Side-chain swaps in a minibinder against a ChrB domain protein

The target is a ChrB C-terminal domain-containing protein from Candidatus Lokiarchaeota archaeon.

Target sequence: MKWVTRSKPHVDRCSSLWLIKNFVDSEAEFAFVSRDYKWKDKEIPLVLPGAELNPQMGKTTFELIIQKYEIKDEIVHQIASIIHDIEQAEESEIYNLPESMGIFIVLRGIEPSSPDDQETVDIAFTVMDAIYTFLQKKSLGEKLT

Starting binder: MEEYIEKLPGGNKEERLEETVEFLKYAVEYLEERKQSKGMKSLIEYIEEIIEEAEEYLAIFRN

The predicted pose of the binder on its target:
């Protein structure tokens, strides 16, 4: 399916695109559009005005995808909590979770480091794989060093 | 660096920063083993700069 979202994806959208590709639609194709783009019947909108999958009611896009597609993966749920914490910290200026700072630093660095939205997505997928692996090892009690 | 530290949870911010550095070093190592691009190299350099700043800060507490 073709998924359409605003250009220059950051933390919530970078993580959400990875979630879609790996847990929702293995054949997902992503297009980057302006915020006033009118999506077609065969396109699935993300973070566009009027889209179902757009942050609302205190939930991130990542959380809304988990709810809609009933994703049960425990590491995905941990990531969701961290993304939620990162987003709430924009207002509170305090992280509640110990992993949030490091994950935020890496995720926020992707778009400014990338020459275009496609490389942003490619790097984001690698970064999200690193985060998943880190959290999986941590939950199993493994040392990273 | 102080802006990051002030946002860290709990009372032991040194310990939180050490945990953050551990994750950042893990991330650099992971990314270095993947296909390189101009964007990936820039991201790795950005993370490495933050690691360096954090370790300089932590060195104050180790002395």
């Amino acid at each position: 399916m073709k998924w359409v979202t605003r250009s220059k994806p950051h933390v919530d959208r970078c993580s959400s695109l990875w979630l879609i590709k790996n847990f929702v639609d293995s054949e997902a194709e992503f297009a980057f559009v302006s915020r006033d783009y009118k999506w077609k019947d065969k396109e699935i909108p993300l973070v566009l005005p009027g889209a179902e999958l757009n942050p609302q009611m205190g939930k991130t896009t990542f959380e809304l995808i988990i709810q809609k597609y009933e994703i049960k993966d425990e590491i995905v749920h941990q990531i969701a909590s961290i993304i939620h914490d990162i987003e709430q910290a924009e207002e509170s200026e305090i992280y509640n979770l110990p992993e949030s700072m490091g994950i935020f630093i890496v995720l926020r660095g992707i778009e400014p480091s990338s020459p275009d939205d496609q490389e942003t997505v490619d790097i984001a997928f690698t970064v999200m794989d690193a985060i998943y692996t880190f959290l999986q090892k941590k939950s199993l009690g493994e040392k990273l060093t | 660096m102080e802006e990051y530290i002030e946002k860290l949870p709990g009372g032991n911010k040194e310990e939180r920063l050490e945990e953050t550095v551990e994750f950042l070093k893990y991330a650099v190592e992971y990314l270095e083993e993947r296909k390189q691009s101009k964007g990936m190299k820039s991201l790795i350099e950005y993370i490495e700069e933050i690691i360096e700043e954090a370790e300089e800060y932590l060195a104050i507490f180790r002395n």

All structures are modelled, and their predicted effects on binding come from scoring, not measurement.

What happens with arginine in place of the binder's Leu24 and methionine in place of Ala27?

Prediction: The mutant is inferior by the score, so the start remains the working design. Met27 reaches target Val106, Val127 and Ala130, but Arg24 only grazes Gly102 and Ile105, where leucine packed. Charge may suit this nonpolar patch poorly.

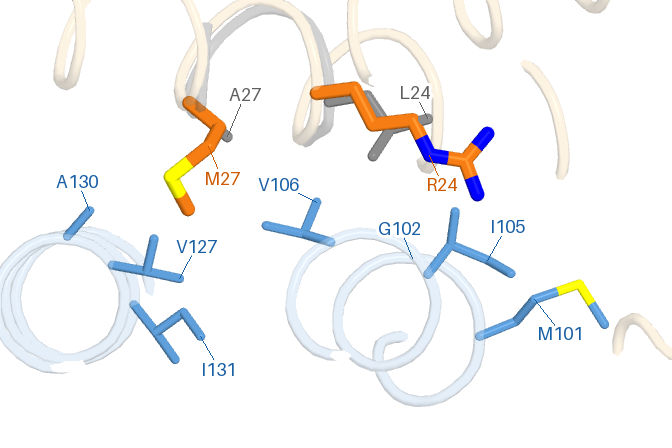
Arg24 and Met27 near target Gly102, Ile105 and Val106, with old side chains gray, new ones orange and target residues blue. Throughout, dashed lines are the polar contacts of just the one model drawn; some don't hold up in repeat predictions, and the text doesn't count them.

What about tyrosine in place of Arg16 and threonine in place of Glu19?

Prediction: Superior by the score, this becomes the working design. Arg16 had no steady contact, whereas Tyr16 lies against the target's Asn96–Pro98 loop and hydrogen-bonds to Asn96's backbone. Thr19 packs against Pro98, which glutamate only brushed, and Glu99. Either swap could contribute.

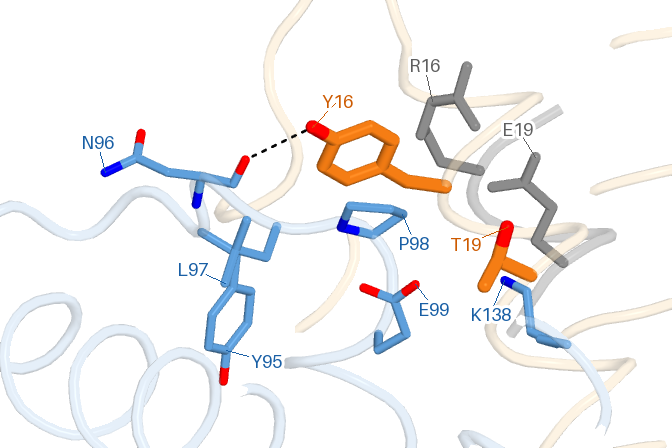
Tyr16 and Thr19 beside target Asn96, Leu97, Pro98 and Glu99.

How do phenylalanine in place of Tyr4, isoleucine in place of Leu8 and tryptophan in place of Tyr16 fare?

Prediction: They leave the score about level and are not kept. Hydrogen bonds to target Arg108 and Asn96 disappear, but both rings keep their packing, and Ile8 still meets Met101. Coverage may matter more than those bonds.

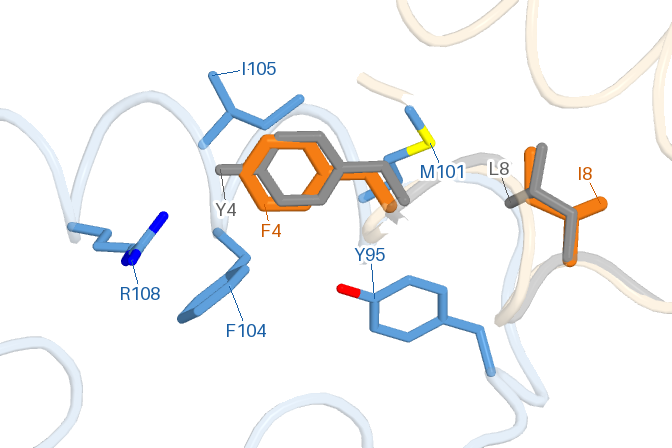
Phe4 and Ile8 with target Met101, Phe104 and Ile105.

What follows from lysine in place of Leu17 and histidine in place of Ser37?

Prediction: The score rates this mutant far inferior. His37 touches target Glu119 without serine's hydrogen bond, and Lys17 loses a faint contact with Met101. These small changes do not readily explain so large a drop.

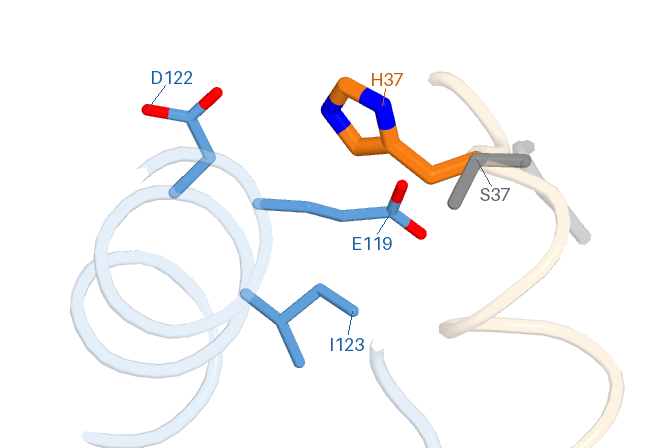
His37 near target Glu119, Asp122 and Ile123.

What about tyrosine in place of Leu24, arginine in place of Ser37 and histidine in place of Leu43?

Prediction: The result is inferior by the score. Tyr24 adds target Val106, but Arg37 abandons Glu119 for Asp122. His43 hydrogen-bonds to Val106's backbone, yet brings a polar ring to leucine's site against Gly109 and Ile110, which may be costly.

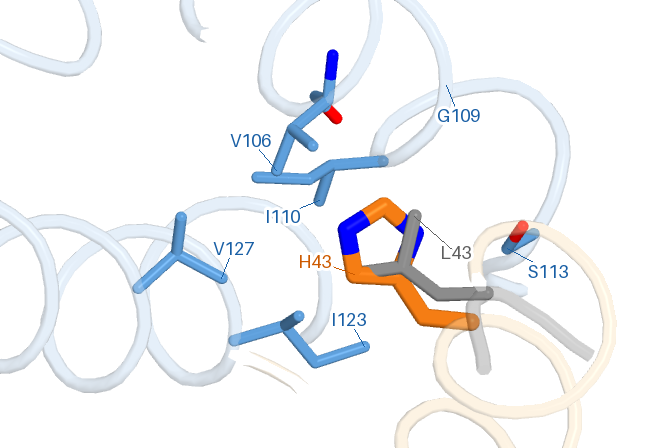
His43 among target Val106, Gly109, Ile110 and Ile123.

How does the binder fare with threonine in place of Glu6, phenylalanine in place of Tyr26 and methionine in place of Ile50?

Prediction: It is superior by the score, and all three swaps enter the working design. Phe26 gives up a hydrogen bond to target Thr133 while still covering Ala130, Thr133, Phe134 and Leu144. Met50 keeps Ile105, and position 6 stays marginal. Elsewhere, binder Glu3 gains a salt bridge to target Arg108. No single swap can be credited.

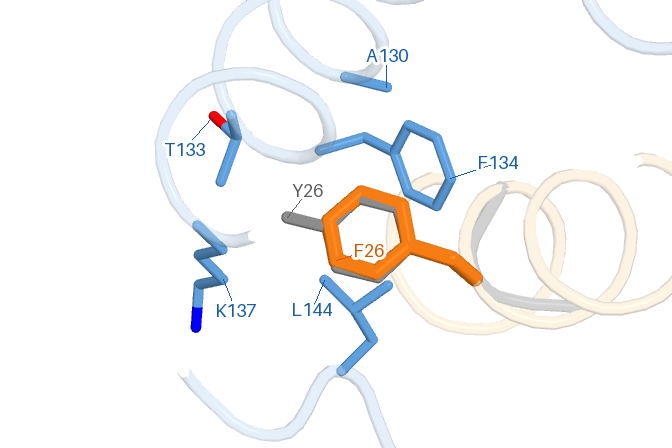
Phe26 against target Ala130, Thr133, Phe134 and Leu144.

What do methionine in place of Leu24 and isoleucine in place of Met40 do?

Prediction: The score hardly moves, and neither is adopted. Met24 keeps target Ile105 but loses Gly102, while Ile40 keeps Ile123 but loses Thr126. Retaining nonpolar contact may be enough.

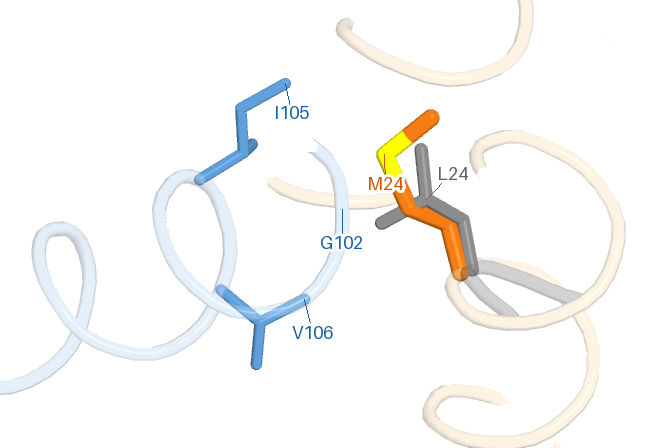
Met24 near target Gly102, Ile105 and Val106.

What about glutamate in place of Tyr16 and threonine in place of Ser37?

Prediction: By the score, this pair is inferior. Thr37 preserves the hydrogen bond to target Glu119, but Glu16 touches only Pro98, whereas tyrosine spanned Tyr95 through Pro98. Losing the ring is the likelier cause.

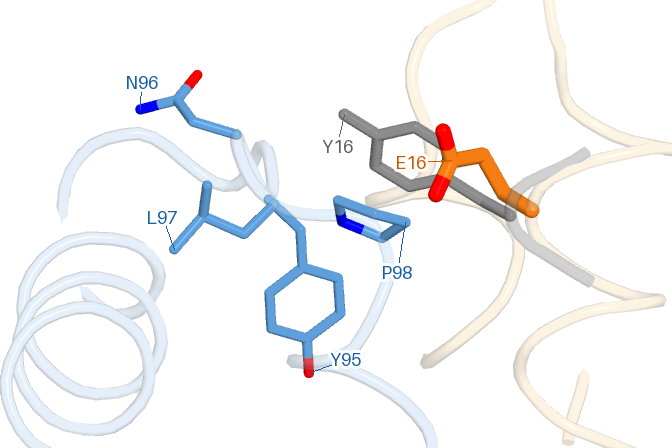
Glu16 beside the target loop from Tyr95 to Pro98.

What comes of isoleucine in place of Tyr4, tyrosine in place of Phe23 and leucine in place of Ser37?

Prediction: An inferior score results. Ile4 loses target Ile105 and Arg108, and Leu37 trades the Glu119 hydrogen bond for contact with Asp122 and Ile123. Tyr23 keeps phenylalanine's contacts but adds a hydroxyl in nonpolar surroundings. Any of these might hurt.

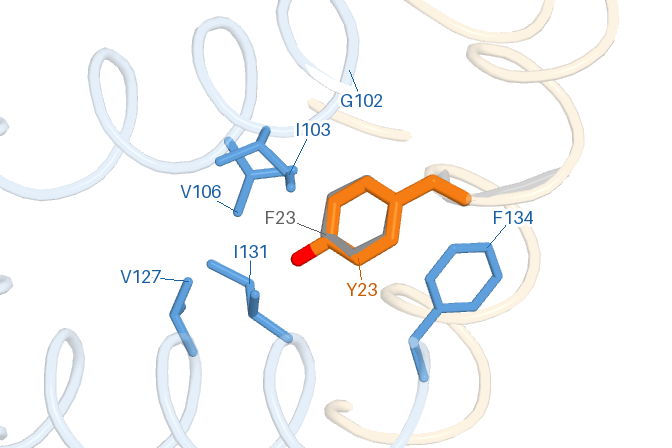
Tyr23 among target Gly102, Ile103, Val106, Ile131 and Phe134.

How about methionine in place of Leu24 with threonine in place of Ile47?

Prediction: The mutant is comparable by the score and is set aside. Met24 again holds only target Ile105, and the smaller Thr47 just skims Val106, suggesting that isoleucine's packing there is dispensable.

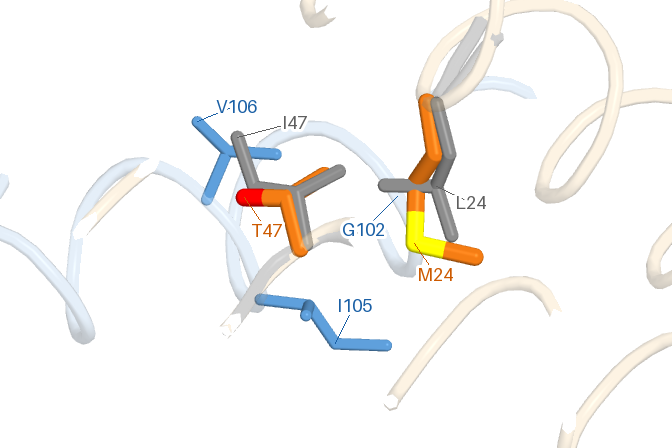
Met24 and Thr47 near target Ile105 and Val106.

What happens with glutamate in place of Gly10 and alanine in place of Ser42?

Prediction: Little changes in the score, so the working design stands. Position 10 makes no steady contact either way, and Ala42 rests against target Ser113 as serine did, apparently needing no hydroxyl.

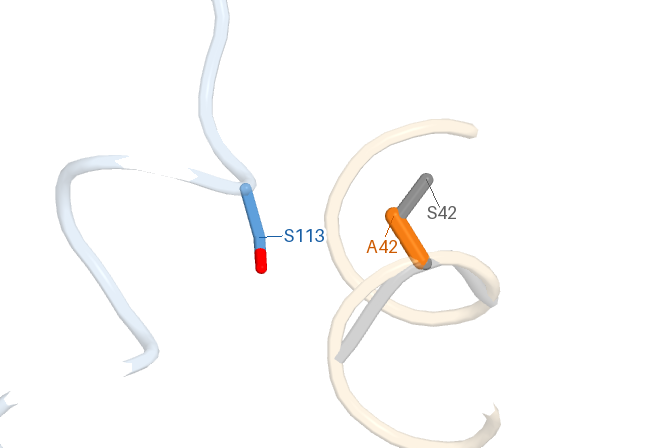
Ala42 beside target Ser113.

What about methionine in place of Lys7, valine in place of Glu14 and glycine in place of Thr20?

Prediction: The score is much the same, and none is kept. Met7 adds target Ala89 and retains the backbone hydrogen bond to Tyr95, which needs no particular side chain. Gly20 loosens contact with Met101 and Gly102, while position 14 remains off the interface.

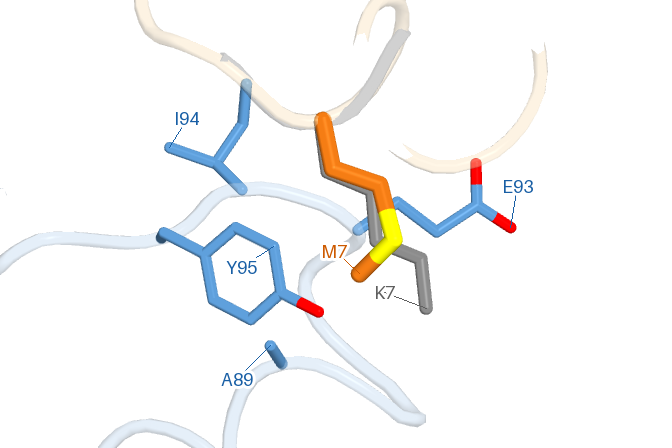
Met7 with target Ala89, Glu93 and Tyr95.

How do phenylalanine in place of Tyr4, glutamine in place of Arg34 and alanine in place of Ser42 compare?

Prediction: They roughly match the working design by the score, without replacing it. Phe4 loses the hydrogen bond to target Arg108 but keeps its packing, and Ala42 retains Ser113. Gln34 meets Thr126 as arginine did, so charge there seems optional.

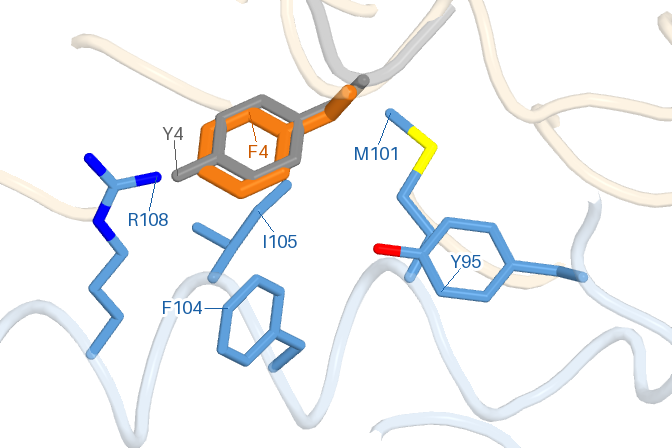
Phe4 against target Met101, Phe104, Ile105 and Arg108.

And just phenylalanine in place of Tyr4 with alanine in place of Ser42?

Prediction: Another near tie by the score leaves the working design unchanged. Both residues keep their packing partners on the target, suggesting that neither hydroxyl contributes much.

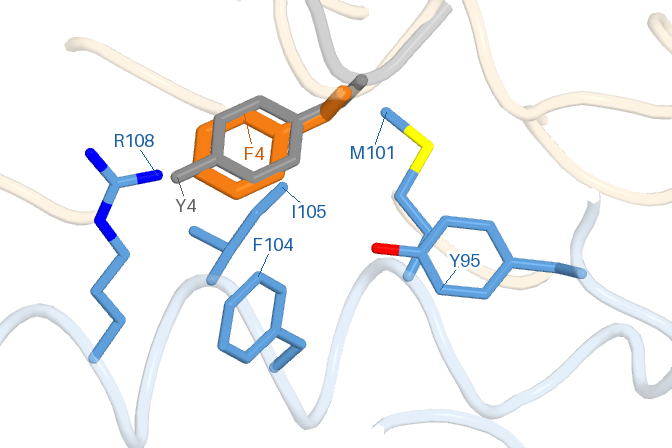
Phe4 near target Phe104, Ile105 and Arg108.

What do glutamine in place of Leu24 and alanine in place of Phe26 bring?

Prediction: This mutant scores as inferior. Polar Gln24 only brushes target Gly102 and Ile105, and Ala26 keeps Phe134 but loses Ala130, Thr133 and Leu144. Thinner nonpolar packing at either site could be responsible.

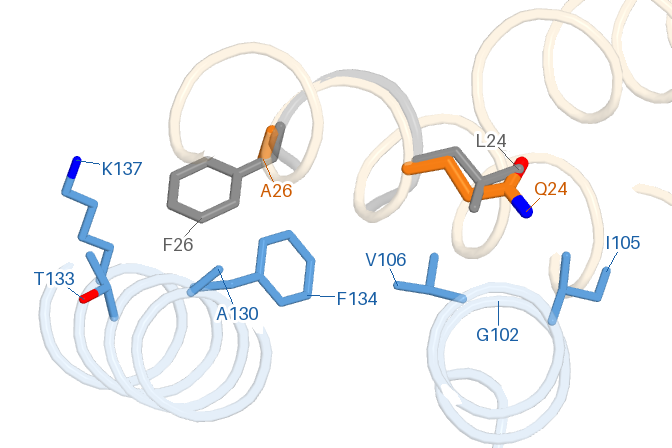
Gln24 and Ala26 with target Gly102, Ile105, Ala130 and Phe134.

What about phenylalanine in place of Tyr4 and glycine in place of Thr20?

Prediction: With the score essentially unchanged, neither is retained. Phe4 packs as tyrosine did, without the hydrogen bond. Gly20 largely lets go of target Met101 and Gly102, but binder Leu17 now meets Met101, perhaps compensating.

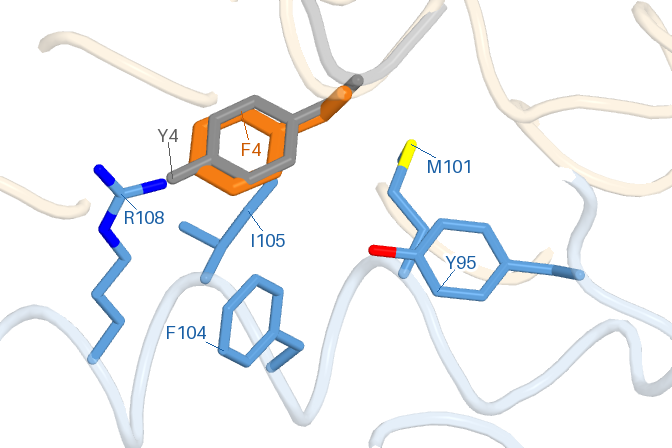
Phe4 beside target Met101, Phe104 and Ile105.

What happens with asparagine in place of Tyr4, arginine in place of Phe23 and arginine in place of Ile47?

Prediction: The mutant is far inferior by the score. It cannot be placed reliably on the target, so its contacts are unknown. Polar or charged groups replace three side chains that covered largely nonpolar target surface, plausibly undermining the interface.

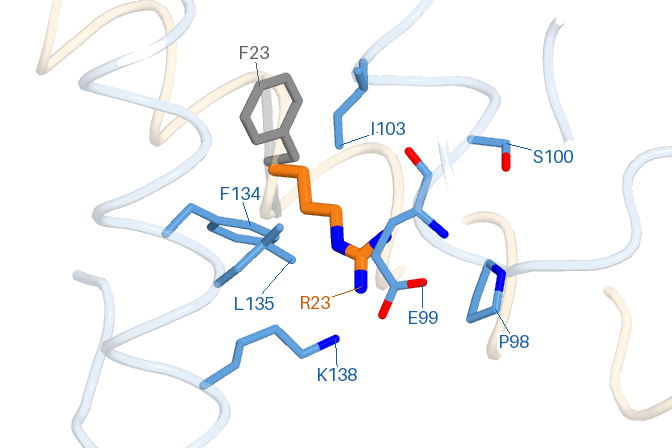
Arg23, laid onto the earlier design's pose, near target Glu99, Ile103 and Phe134.

The best design, superior to the start by the score and with a confidently modelled interface, carries Thr6, Tyr16, Thr19, Phe26 and Met50.

Final binder: MEEYITKLPGGNKEEYLETTVEFLKFAVEYLEERKQSKGMKSLIEYIEEMIEEAEEYLAIFRN

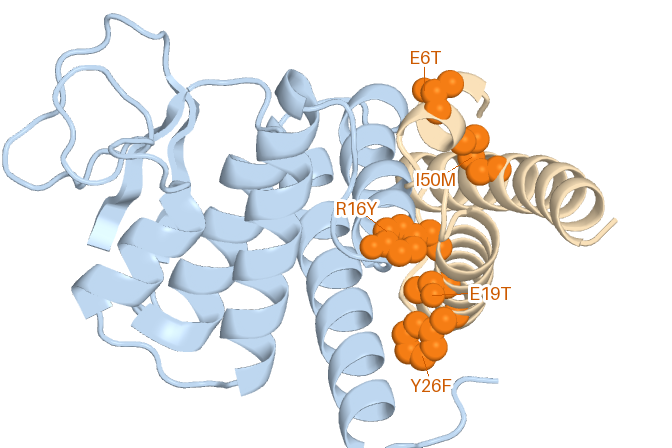
The whole final complex, with the target pale blue, the binder pale orange and side chains that differ from the start as orange spheres.

The predictions favor broad nonpolar coverage of this target, though swaps always came in groups, so individual preferences are inferred. They favor aromatic rings at binder position 4, against target Met101, Phe104 and Ile105; at 16, along the Tyr95–Pro98 loop; at 23, among Ile103, Val106, Ile131 and Phe134; and at 26, over Ala130 and Phe134. Leucine or methionine suits binder position 24, and leucine suits 43. Serine, hydrogen-bonded to target Glu119, is the safest choice at 37.

Binder positions 7, 20, 34 and 42 appear more forgiving. The predictions argue against trading the aromatic rings for small or charged side chains, making position 24 polar, or adding bulk at 37.